# Recognition of a *Rhodosorus marinus* Cytoplasmic Protein by an Antibody Fv

The target is a cytoplasmic protein from *Rhodosorus marinus*.

Target sequence: MVGVVITIRLIRDFEYRNVKLMVMRDVDLSCSGAELKANILKRIAEESVFVTLRRSDLNTLKIHQLSAHQYKDQNLVVNLDRDDWVIEDSDRLEDKGVSAEAEISFYNNDAYWSFKQNPVVKW

Starting design, heavy and light variable domains: VH: QVQLQQSGPELVKPGASVKISCKASGYTFTYYTMNWVKQRPGQGLEWIGRIFLYYGEINYSEKFKGKATLTADKSSSTAYMHLSSLTSVDSAVYFCARGSSSGSSAGRMDYWGQGTSVTVSS VL: DILLTQSPAILSVSPGERVSLSCRASQSVTVLLHWYQQRTNGSPRPLIKYAAVLESGIPSRFSGSGSGTDFTLNINSVESEDIADYFCQQADKTSTTFGAGTKLELK

The predicted pose of the binder on its target:
């Protein structure tokens, strides 16, 4: 199976929009949310560009947008409209609708719910 | 920060019931599963079940269906486990543990309570 | 149910030794396998997630490997504070199971 390219939006802060992008190449869409998280966390631990994220307790994957369904609110680093787009550990990426060019947010769940209650960006 | 505080030790007679509490603080209670785990002395861990209030879901291990009943109170952020018809094999330490994922999966358990000892003696 | 078989049941070591603890699953769990440390009279402590990712604050002497059915927890130079029980856990969508544990003790 030929893998696809997806982009991971690593979110340190929703309000100040501290986001780093991680390009994932050769992604097998039959893999699980857990396999994706494990790969992302390994790269965060190993690559110096991600050092500022190592204490952020990133734990939740959620589809931000798909190539056919771009998210309209470009001021938000996370999609607030589709809570059914959370990818659980045992979900297969393709079963959740992930395809080539998808953008997937990776963030701290407590911070997400706190932000969603009052989604005011500060820059 | 995240804390799970369990109720104190229980000494009960065979045939009785107990209700163990687990009060959560430091996070939004309804957005995480709460799991219950049994540990008999010198033995491993047995998953009993979990409750997830966001979706209104409760799942039990097959071994504990009919033995354990899980409930929770959103307003006090407290999970409860009721154990019925107690016998000596129910003597154990019981833990509550928060699931680490935001979904309905049991998941990795990232924060654990201190444990509640239940002793069933005649 | 998925059975997790941990071996050895008891492992006696001296400080500074390298040890490996085994966890075998009765069917593939992919990387959905987590490790916990439990000291005497304590609660389980998260140690390794997704087979190989260290939890925050865990010393680098700990490492995990494996996928599918065969998993290993390594301690590359045992310290006295590592004396504890170690449990593996598989987490499926609807249920989870734990291994019986490995007791790590001093010689």
């Amino acid at each position: 199976m030929v893998g696809v390219v997806i982009t991971i939006r690593l979110i340190r802060d929703f309000e100040y929009r501290n986001v780093k992008l991680m390009v994932m190449r050769d992604v097998d869409l039959s893999c699980s949310g857990a396999e994706l998280k494990a790969n992302i966390l390994k790269r965060i631990a190993e690559e110096s560009v991600f050092v500022t994220l190592r204490r952020s307790d990133l734990n939740t994957l959620k589809i931000h947008q798909l190539s056919a369904h771009q998210y309209k609110d470009q001021n938000l680093v996370v999609n607030l409209d589709r809570d059914d787009w959370v990818i659980e550990d045992s979900d297969r990426l393709e079963d959740k609708g992930v395809s080539a060019e998808a953008e997937i947010s990776f963030y701290n769940n407590d911070a997400y719910w706190s932000f969603k209650q009052n989604p005011v960006v500060k820059w | 920060q995240v804390q799970l505080q369990q109720s104190g030790p229980e000494l009960v007679k065979p045939g009785a019931s107990v209700k163990i509490s687990c009060k959560a603080s430091g996070y939004t209670f309804t957005y995480y599963t709460m799991n219950w785990v049994k540990q008999r002395p010198g033995q491993g861990l047995e998953w009993i079940g979990r409750i997830f209030l966001y979706y209104g879901e409760i799942n039990y291990s097959e071994k504990f269906k009919g033995k354990a009943t899980l409930t929770a109170d959103k307003s006090s952020s407290t999970a409860y486990m009721h154990l019925s018809s107690l016998t000596s094999v129910d003597s154990a330490v019981y833990f509550c543990a928060r699931g680490s994922s935001s979904g309905s999966s049991a998941g990795r358990m990232d924060y654990w309570g201190q444990g509640t000892s239940v002793t069933v003696s005649s | 149910d998925i059975l997790l078989t941990q071996s050895p049941a008891i492992l006696s070591v001296s400080p500074g030794e390298r040890v490996s603890l085994s966890c075998r699953a009765s069917q593939s769990v992919t990387v959905l396998l987590h490790w916990y440390q439990q000291r005497t009279n304590g609660s389980p402590r998260p140690l390794i997630k997704y087979a190989a990712v260290l939890e925050s604050g865990i010393p680098s002497r700990f490492s995990g490997s494996g996928s599918g059915t065969d998993f290993t927890l390594n301690i590359n130079s045992v310290e006295s504070e590592d004396i504890a029980d170690y449990f593996c856990q598989q987490a499926d969508k609807t249920s989870t199971t734990f291994g019986a544990g490995t007791k790590l003790e001093l010689k």

The structures are computed models, and every effect on binding described here comes from a computed interface score, not from an experiment. Residues are numbered sequentially along each chain.

## Light-chain CDR1 and the heavy-chain tyrosines

The starting design served as the first reference. Light-chain T30, in CDR1, packed against the target's E35. The edit T30S kept the hydroxyl group and removed a methyl. Following T30S, this binder was predicted to bind the target about as strongly as before, and the reference stayed as it was. In the model, light-chain S30 made a hydrogen bond to the target's E35 in place of the packing. One polar contact probably made up for the lost nonpolar one.

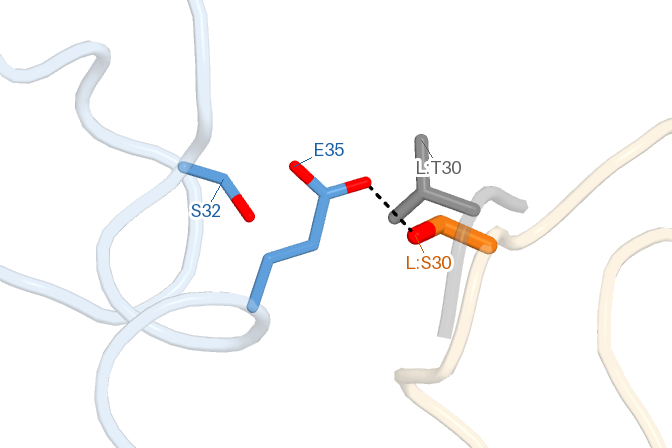
Light-chain T30S beside the target's S32 and E35, with the old side chain in gray, the new one in orange and the target's residues in blue. In every panel, a dashed line is a polar contact in that particular model; the description keeps to bonds found in a majority of the models.

Heavy-chain Y54, in CDR2, packed against the target's W113. The edit Y54D replaced this aromatic ring with a short, negatively charged side chain. The Y54D variant, set against the reference, was predicted to be a weaker binder of the target, and was not carried forward. Heavy-chain D54 kept no steady contact with the target, and light-chain Y50 lost its packing on the target's A38. The likely cause is the loss of aromatic contact with W113, perhaps made worse by a negative charge near the target's D83.

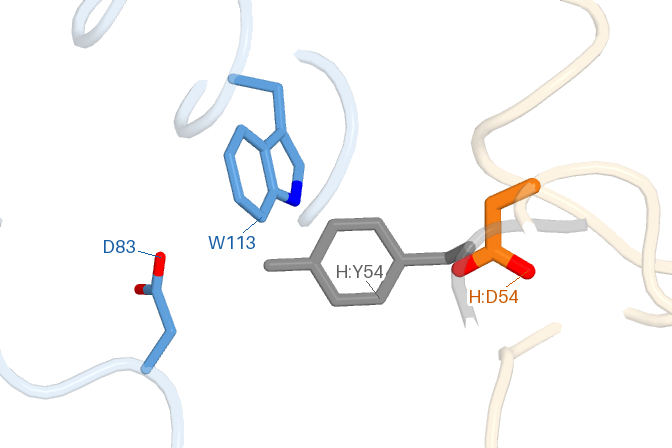
Heavy-chain Y54D beside the target's D83 and W113.

Light-chain L32, in CDR1, packed against the target's A34, D89 and S90. The edit L32F exchanged a branched aliphatic side chain for a larger aromatic one. Seemingly, the L32F variant's affinity for the target, compared with that of the reference, was far lower in the prediction, so leucine was retained. The model could not place the phenylalanine with confidence, so no contacts can be assigned to it. Its ring may simply have been too large for the space leucine had filled.

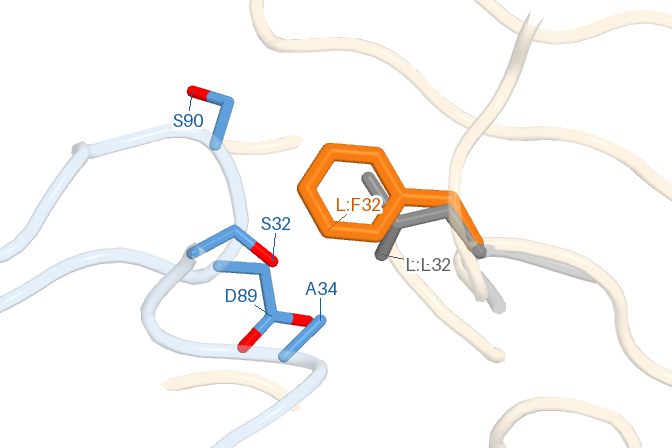
Light-chain L32F beside the target's S32, A34, D89 and S90.

Heavy-chain Y31, in CDR1, also packed against the target's W113. The edit Y31G removed the whole side chain. Following Y31G, this binder was predicted to bind the target more weakly, and the reference was unchanged. The backbone of heavy-chain G31 made a hydrogen bond to the target's N109, but the packing on W113 was gone, as was light-chain Y50's packing on the target's A38 and L41. Glycine has no ring to offer W113, which probably mattered more than the new backbone bond.

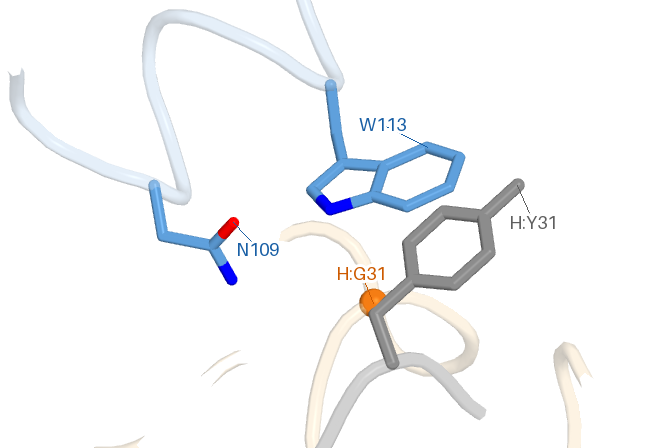
Heavy-chain Y31G beside the target's N109 and W113.

At light-chain position 32, the edit L32I kept the size and nonpolar character of leucine but moved the branch point closer to the backbone. Leucine's contacts were still those with the target's A34, D89 and S90. The L32I variant, set against the reference, was predicted to be a stronger binder of the target, and it became the new reference. Light-chain I32 packed on the same three residues, while light-chain Y50 lost its contact with the target's L41. These contacts do not explain the gain; a better fit of the side chain's shape is possible but unproven.

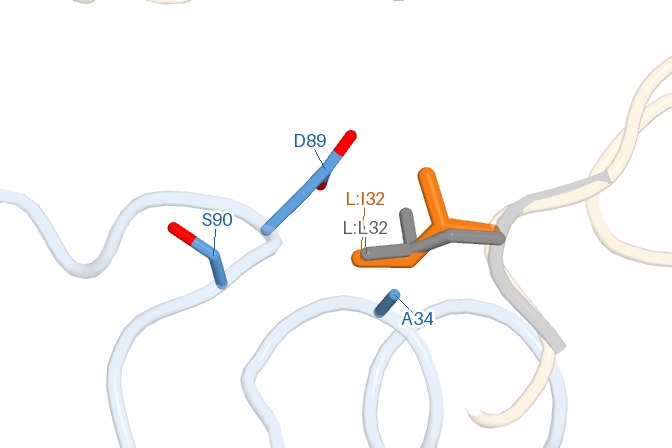
Light-chain L32I beside the target's A34, D89 and S90.

## Light-chain framework and CDR2

Light-chain K49, a framework residue next to CDR2, made only marginal contact with the target's L41. The edit K49W replaced its positive charge with a large, neutral aromatic group. Seemingly, the K49W variant's affinity for the target, compared with that of the reference, was lower by prediction, and lysine stayed. Light-chain W49 made no steady contact. Heavy-chain Y31 gained packing on the target's D110, but the salt bridge between light-chain K93 and the target's D91 was lost. That lost charge pairing may account for part of the decline.

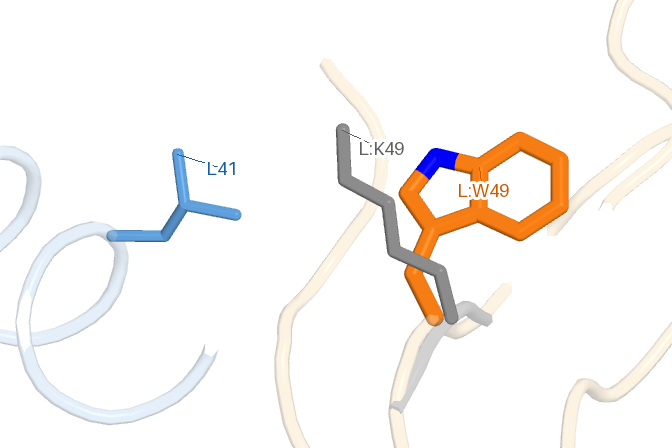
Light-chain K49W beside the target's L41.

Light-chain V53, in CDR2, packed against the target's A38 and L41. The edit V53P introduced a rigid, cyclic side chain. Following V53P, this binder was predicted to bind the target more weakly, and valine was kept. Light-chain P53 still packed on L41 but no longer on A38, and light-chain Y50 lost A38 as well. Heavy-chain Y32 gained contacts with the target's N109 and D110, evidently without making up the difference. Reduced nonpolar contact at A38 is a plausible reason.

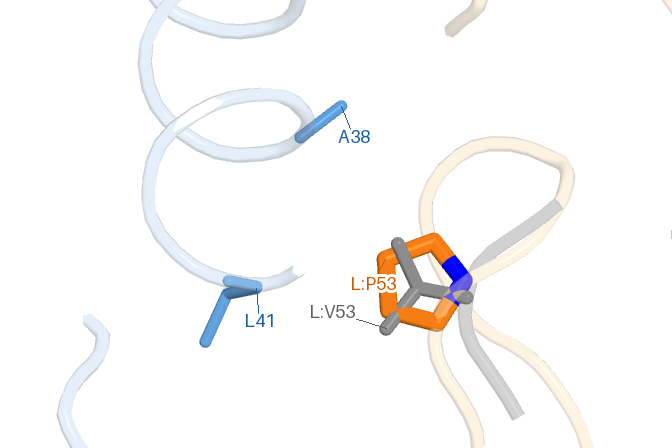
Light-chain V53P beside the target's A38 and L41.

## Heavy-chain CDR3

Heavy-chain S100, in CDR3, made only slight contact with the target's N59. The edit S100N put a longer, amide-bearing side chain there. The S100N variant, set against the reference, was predicted to be a stronger binder of the target, and it became the new reference alongside light-chain I32. Heavy-chain N100 formed a hydrogen bond to the target's D57, which the longer polar side chain probably made possible.

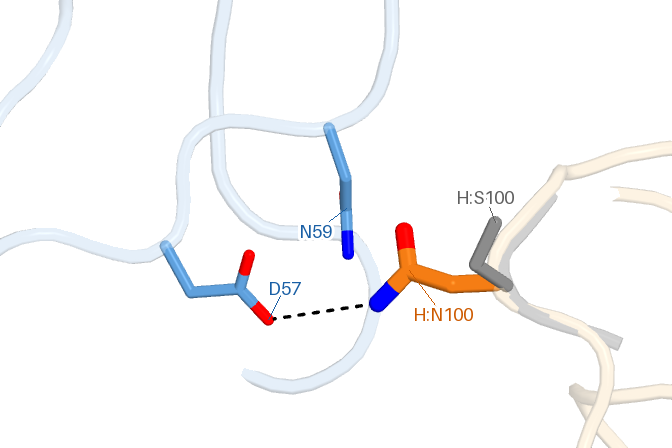
Heavy-chain S100N beside the target's D57 and N59.

The same position was then tested with N100L, which replaced the amide with a nonpolar side chain of similar size. Seemingly, the N100L variant's affinity for the target, compared with that of the reference, was lower in the computed ranking, and asparagine remained. Heavy-chain L100 packed on the target's N59 but gave up the hydrogen bond to D57, which a leucine side chain cannot make. Light-chain T30 also lost a hydrogen bond to the target's S32. The edit relieved a close approach between heavy-chain D110 and the target's D57, both negatively charged, yet this brought no net predicted benefit.

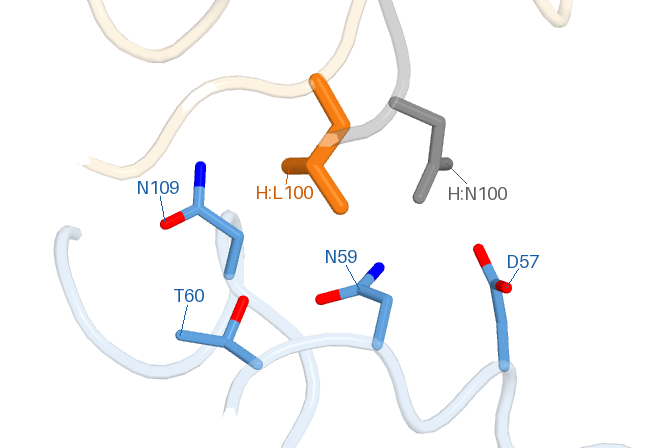
Heavy-chain N100L beside the target's D57, N59, T60 and N109.

The next variant joined heavy-chain S102I + light-chain V53Y. In the reference, S102, in CDR3, lay at the margin of the target's T60, V86 and E88, while V53 packed on A38 and L41. Following S102I + V53Y, this binder was predicted to bind the target far more weakly, and neither edit was kept. Heavy-chain I102 packed on the target's N109; light-chain Y53 packed on L41 and K42 and made a hydrogen bond to the backbone of A38. Hydrogen bonds from heavy-chain T28's backbone to the target's D110 and from light-chain T30 to S32 disappeared. These losses seem too small to explain so large a drop, and the two edits cannot be judged separately.

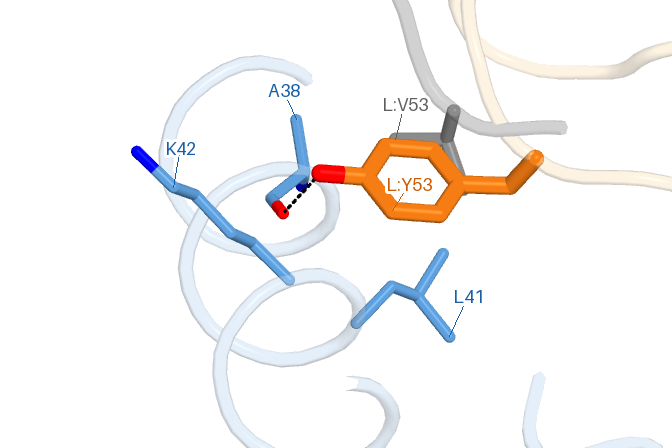
Light-chain V53Y, from the variant S102I + V53Y, beside the target's A38, L41 and K42.

## The CDR1 loops together with heavy-chain CDR3

Light-chain I32 packed on the target's A34, D89 and S90. The edit I32T kept a branched side chain but made it smaller and partly polar. The I32T variant, set against the reference, was predicted to be a weaker binder of the target, and isoleucine stayed. Light-chain T32 packed only on D89. Elsewhere, light-chain V53 lost A38 and light-chain K93 lost its salt bridge to the target's D91, while heavy-chain S104 gained a hydrogen bond to E88. The broken salt bridge may be part of the reason.

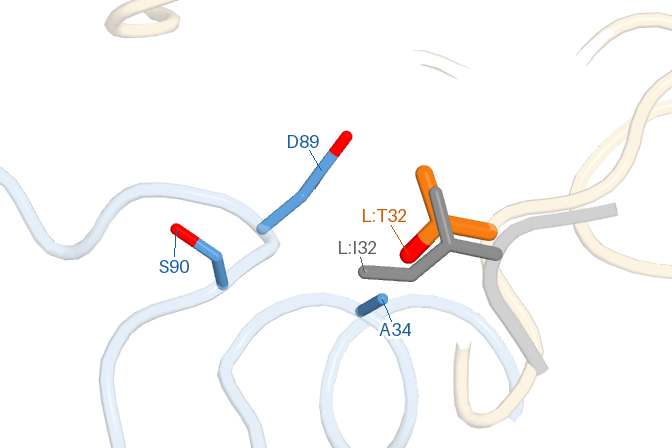
Light-chain I32T beside the target's A34, D89 and S90.

Two heavy-chain edits came next, T28S + S102G. T28, in CDR1, made hydrogen bonds to the target's D110 through both backbone and side chain; S102 was still marginal to T60, V86 and E88. Seemingly, the T28S + S102G variant's affinity for the target, compared with that of the reference, was higher as modelled, and both edits were carried forward. Heavy-chain S28 kept both hydrogen bonds, and G102 remained marginal. Nearby, heavy-chain Y32 bonded to the backbone of the target's D110, N100 packed on N59, and S101's backbone bonded to K37. These added contacts may underlie the gain, but it cannot be divided between the edits.

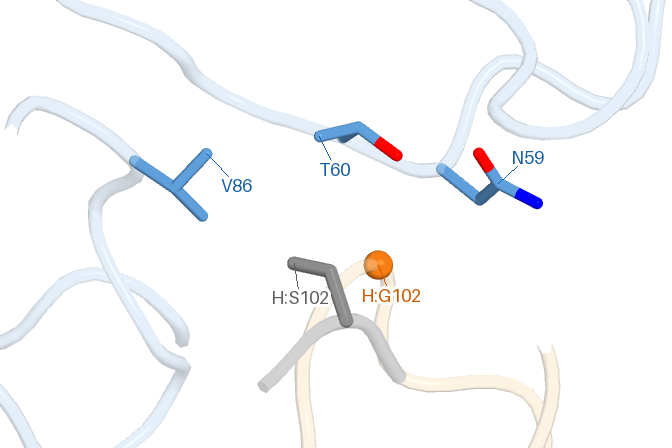
Heavy-chain S102G, from the variant T28S + S102G, beside the target's N59, T60 and V86.

The following variant combined heavy-chain N100S + light-chain I32S. N100 had hydrogen bonds to the target's D57 and N59 and packed on N59; I32 packed on A34, D89 and S90. Following N100S + I32S, this binder was predicted to bind the target about as strongly as before, and the reference stood. Both new serines made only marginal contact. Heavy-chain R108 lost its salt bridge to the target's D57, while heavy-chain Y32 gained a hydrogen bond to the target's D110, and the backbones of G102 and S105 gained bonds to T60 and E88. Gains and losses may have offset each other.

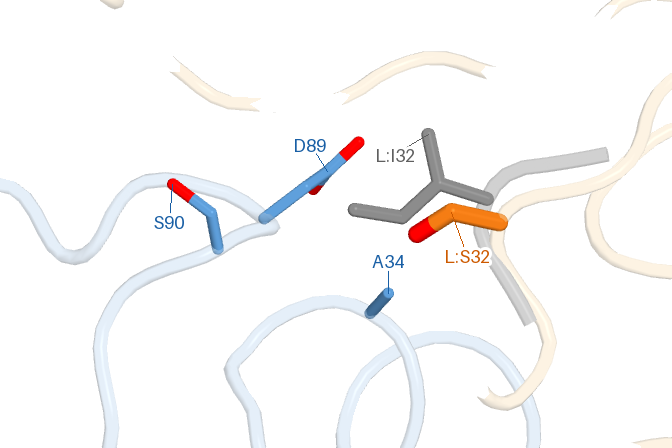
Light-chain I32S, from the variant N100S + I32S, beside the target's A34, D89 and S90.

A related pair was heavy-chain N100S + light-chain I32V, starting from the same contacts at both positions. The N100S + I32V variant, set against the reference, was predicted to be a weaker binder of the target, and neither edit was adopted. Light-chain V32 was as marginal as serine had been, and the salt bridge from heavy-chain R108 to D57 was again absent. Here heavy-chain S28 also lost its side-chain hydrogen bond to the target's D110, which may have contributed. The contacts at position 32 do not explain why valine fared worse than serine.

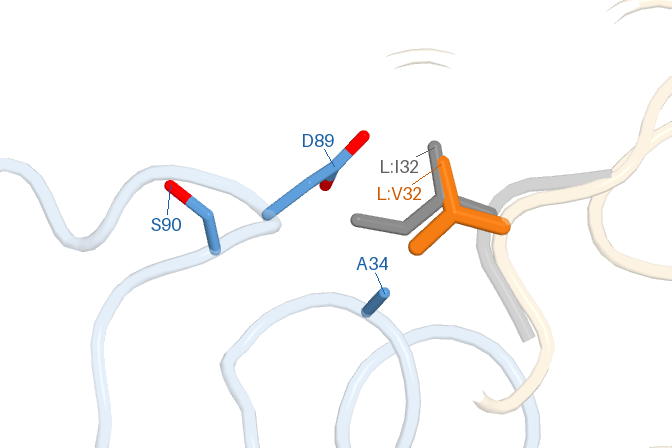
Light-chain I32V, from the variant N100S + I32V, beside the target's A34, D89 and S90.

The overall best design therefore carried light-chain L32I and heavy-chain S100N, T28S and S102G. It was predicted to bind far more strongly than the starting design.

Best design: VH: QVQLQQSGPELVKPGASVKISCKASGYSFTYYTMNWVKQRPGQGLEWIGRIFLYYGEINYSEKFKGKATLTADKSSSTAYMHLSSLTSVDSAVYFCARGNSGGSSAGRMDYWGQGTSVTVSS VL: DILLTQSPAILSVSPGERVSLSCRASQSVTVILHWYQQRTNGSPRPLIKYAAVLESGIPSRFSGSGSGTDFTLNINSVESEDIADYFCQQADKTSTTFGAGTKLELK

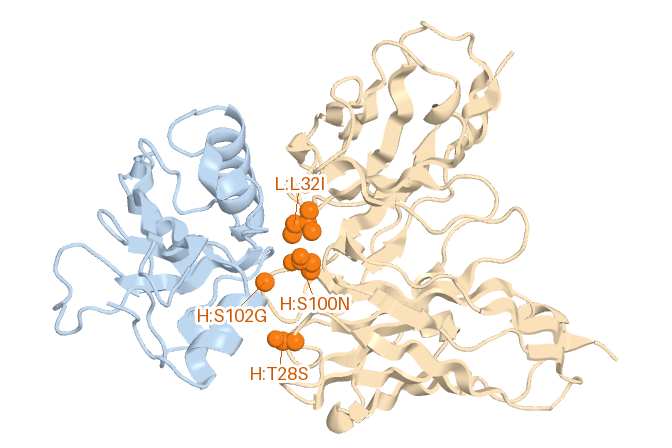
The whole complex, with the target in pale blue, the binder in pale orange, and the side chains that differ from the starting design shown as orange spheres.

## What this target wants from a binder

The predictions favor aromatic side chains at heavy-chain 31 and 54, where tyrosines face the target's W113; glycine at the first and aspartate at the second were both predicted to weaken binding. At heavy-chain 100, they favor asparagine, which can bond to D57 and N59, over leucine. Serine there was weaker when compared alone, although one paired variant with serine held level.

At light-chain 32, isoleucine against A34, D89 and S90 was favored over leucine and threonine, and phenylalanine is best avoided. Serine and valine were tried only alongside N100S, so their own effects remain open. Valine suits light-chain 53, against A38 and L41, better than proline; tyrosine was tested only with S102I. Light-chain 30 appears to tolerate either threonine or serine.

The target's surface here is rich in acidic residues. Light-chain K93 and heavy-chain R108 pair with D91 and D57 in the best model, though neither was itself edited, and replacing light-chain K49 with tryptophan was unfavorable. The predictions thus favor keeping these positive charges and avoiding a new negative one near D83. Serine at heavy-chain 28 with glycine at 102 was favorable as a pair, with the credit unresolved.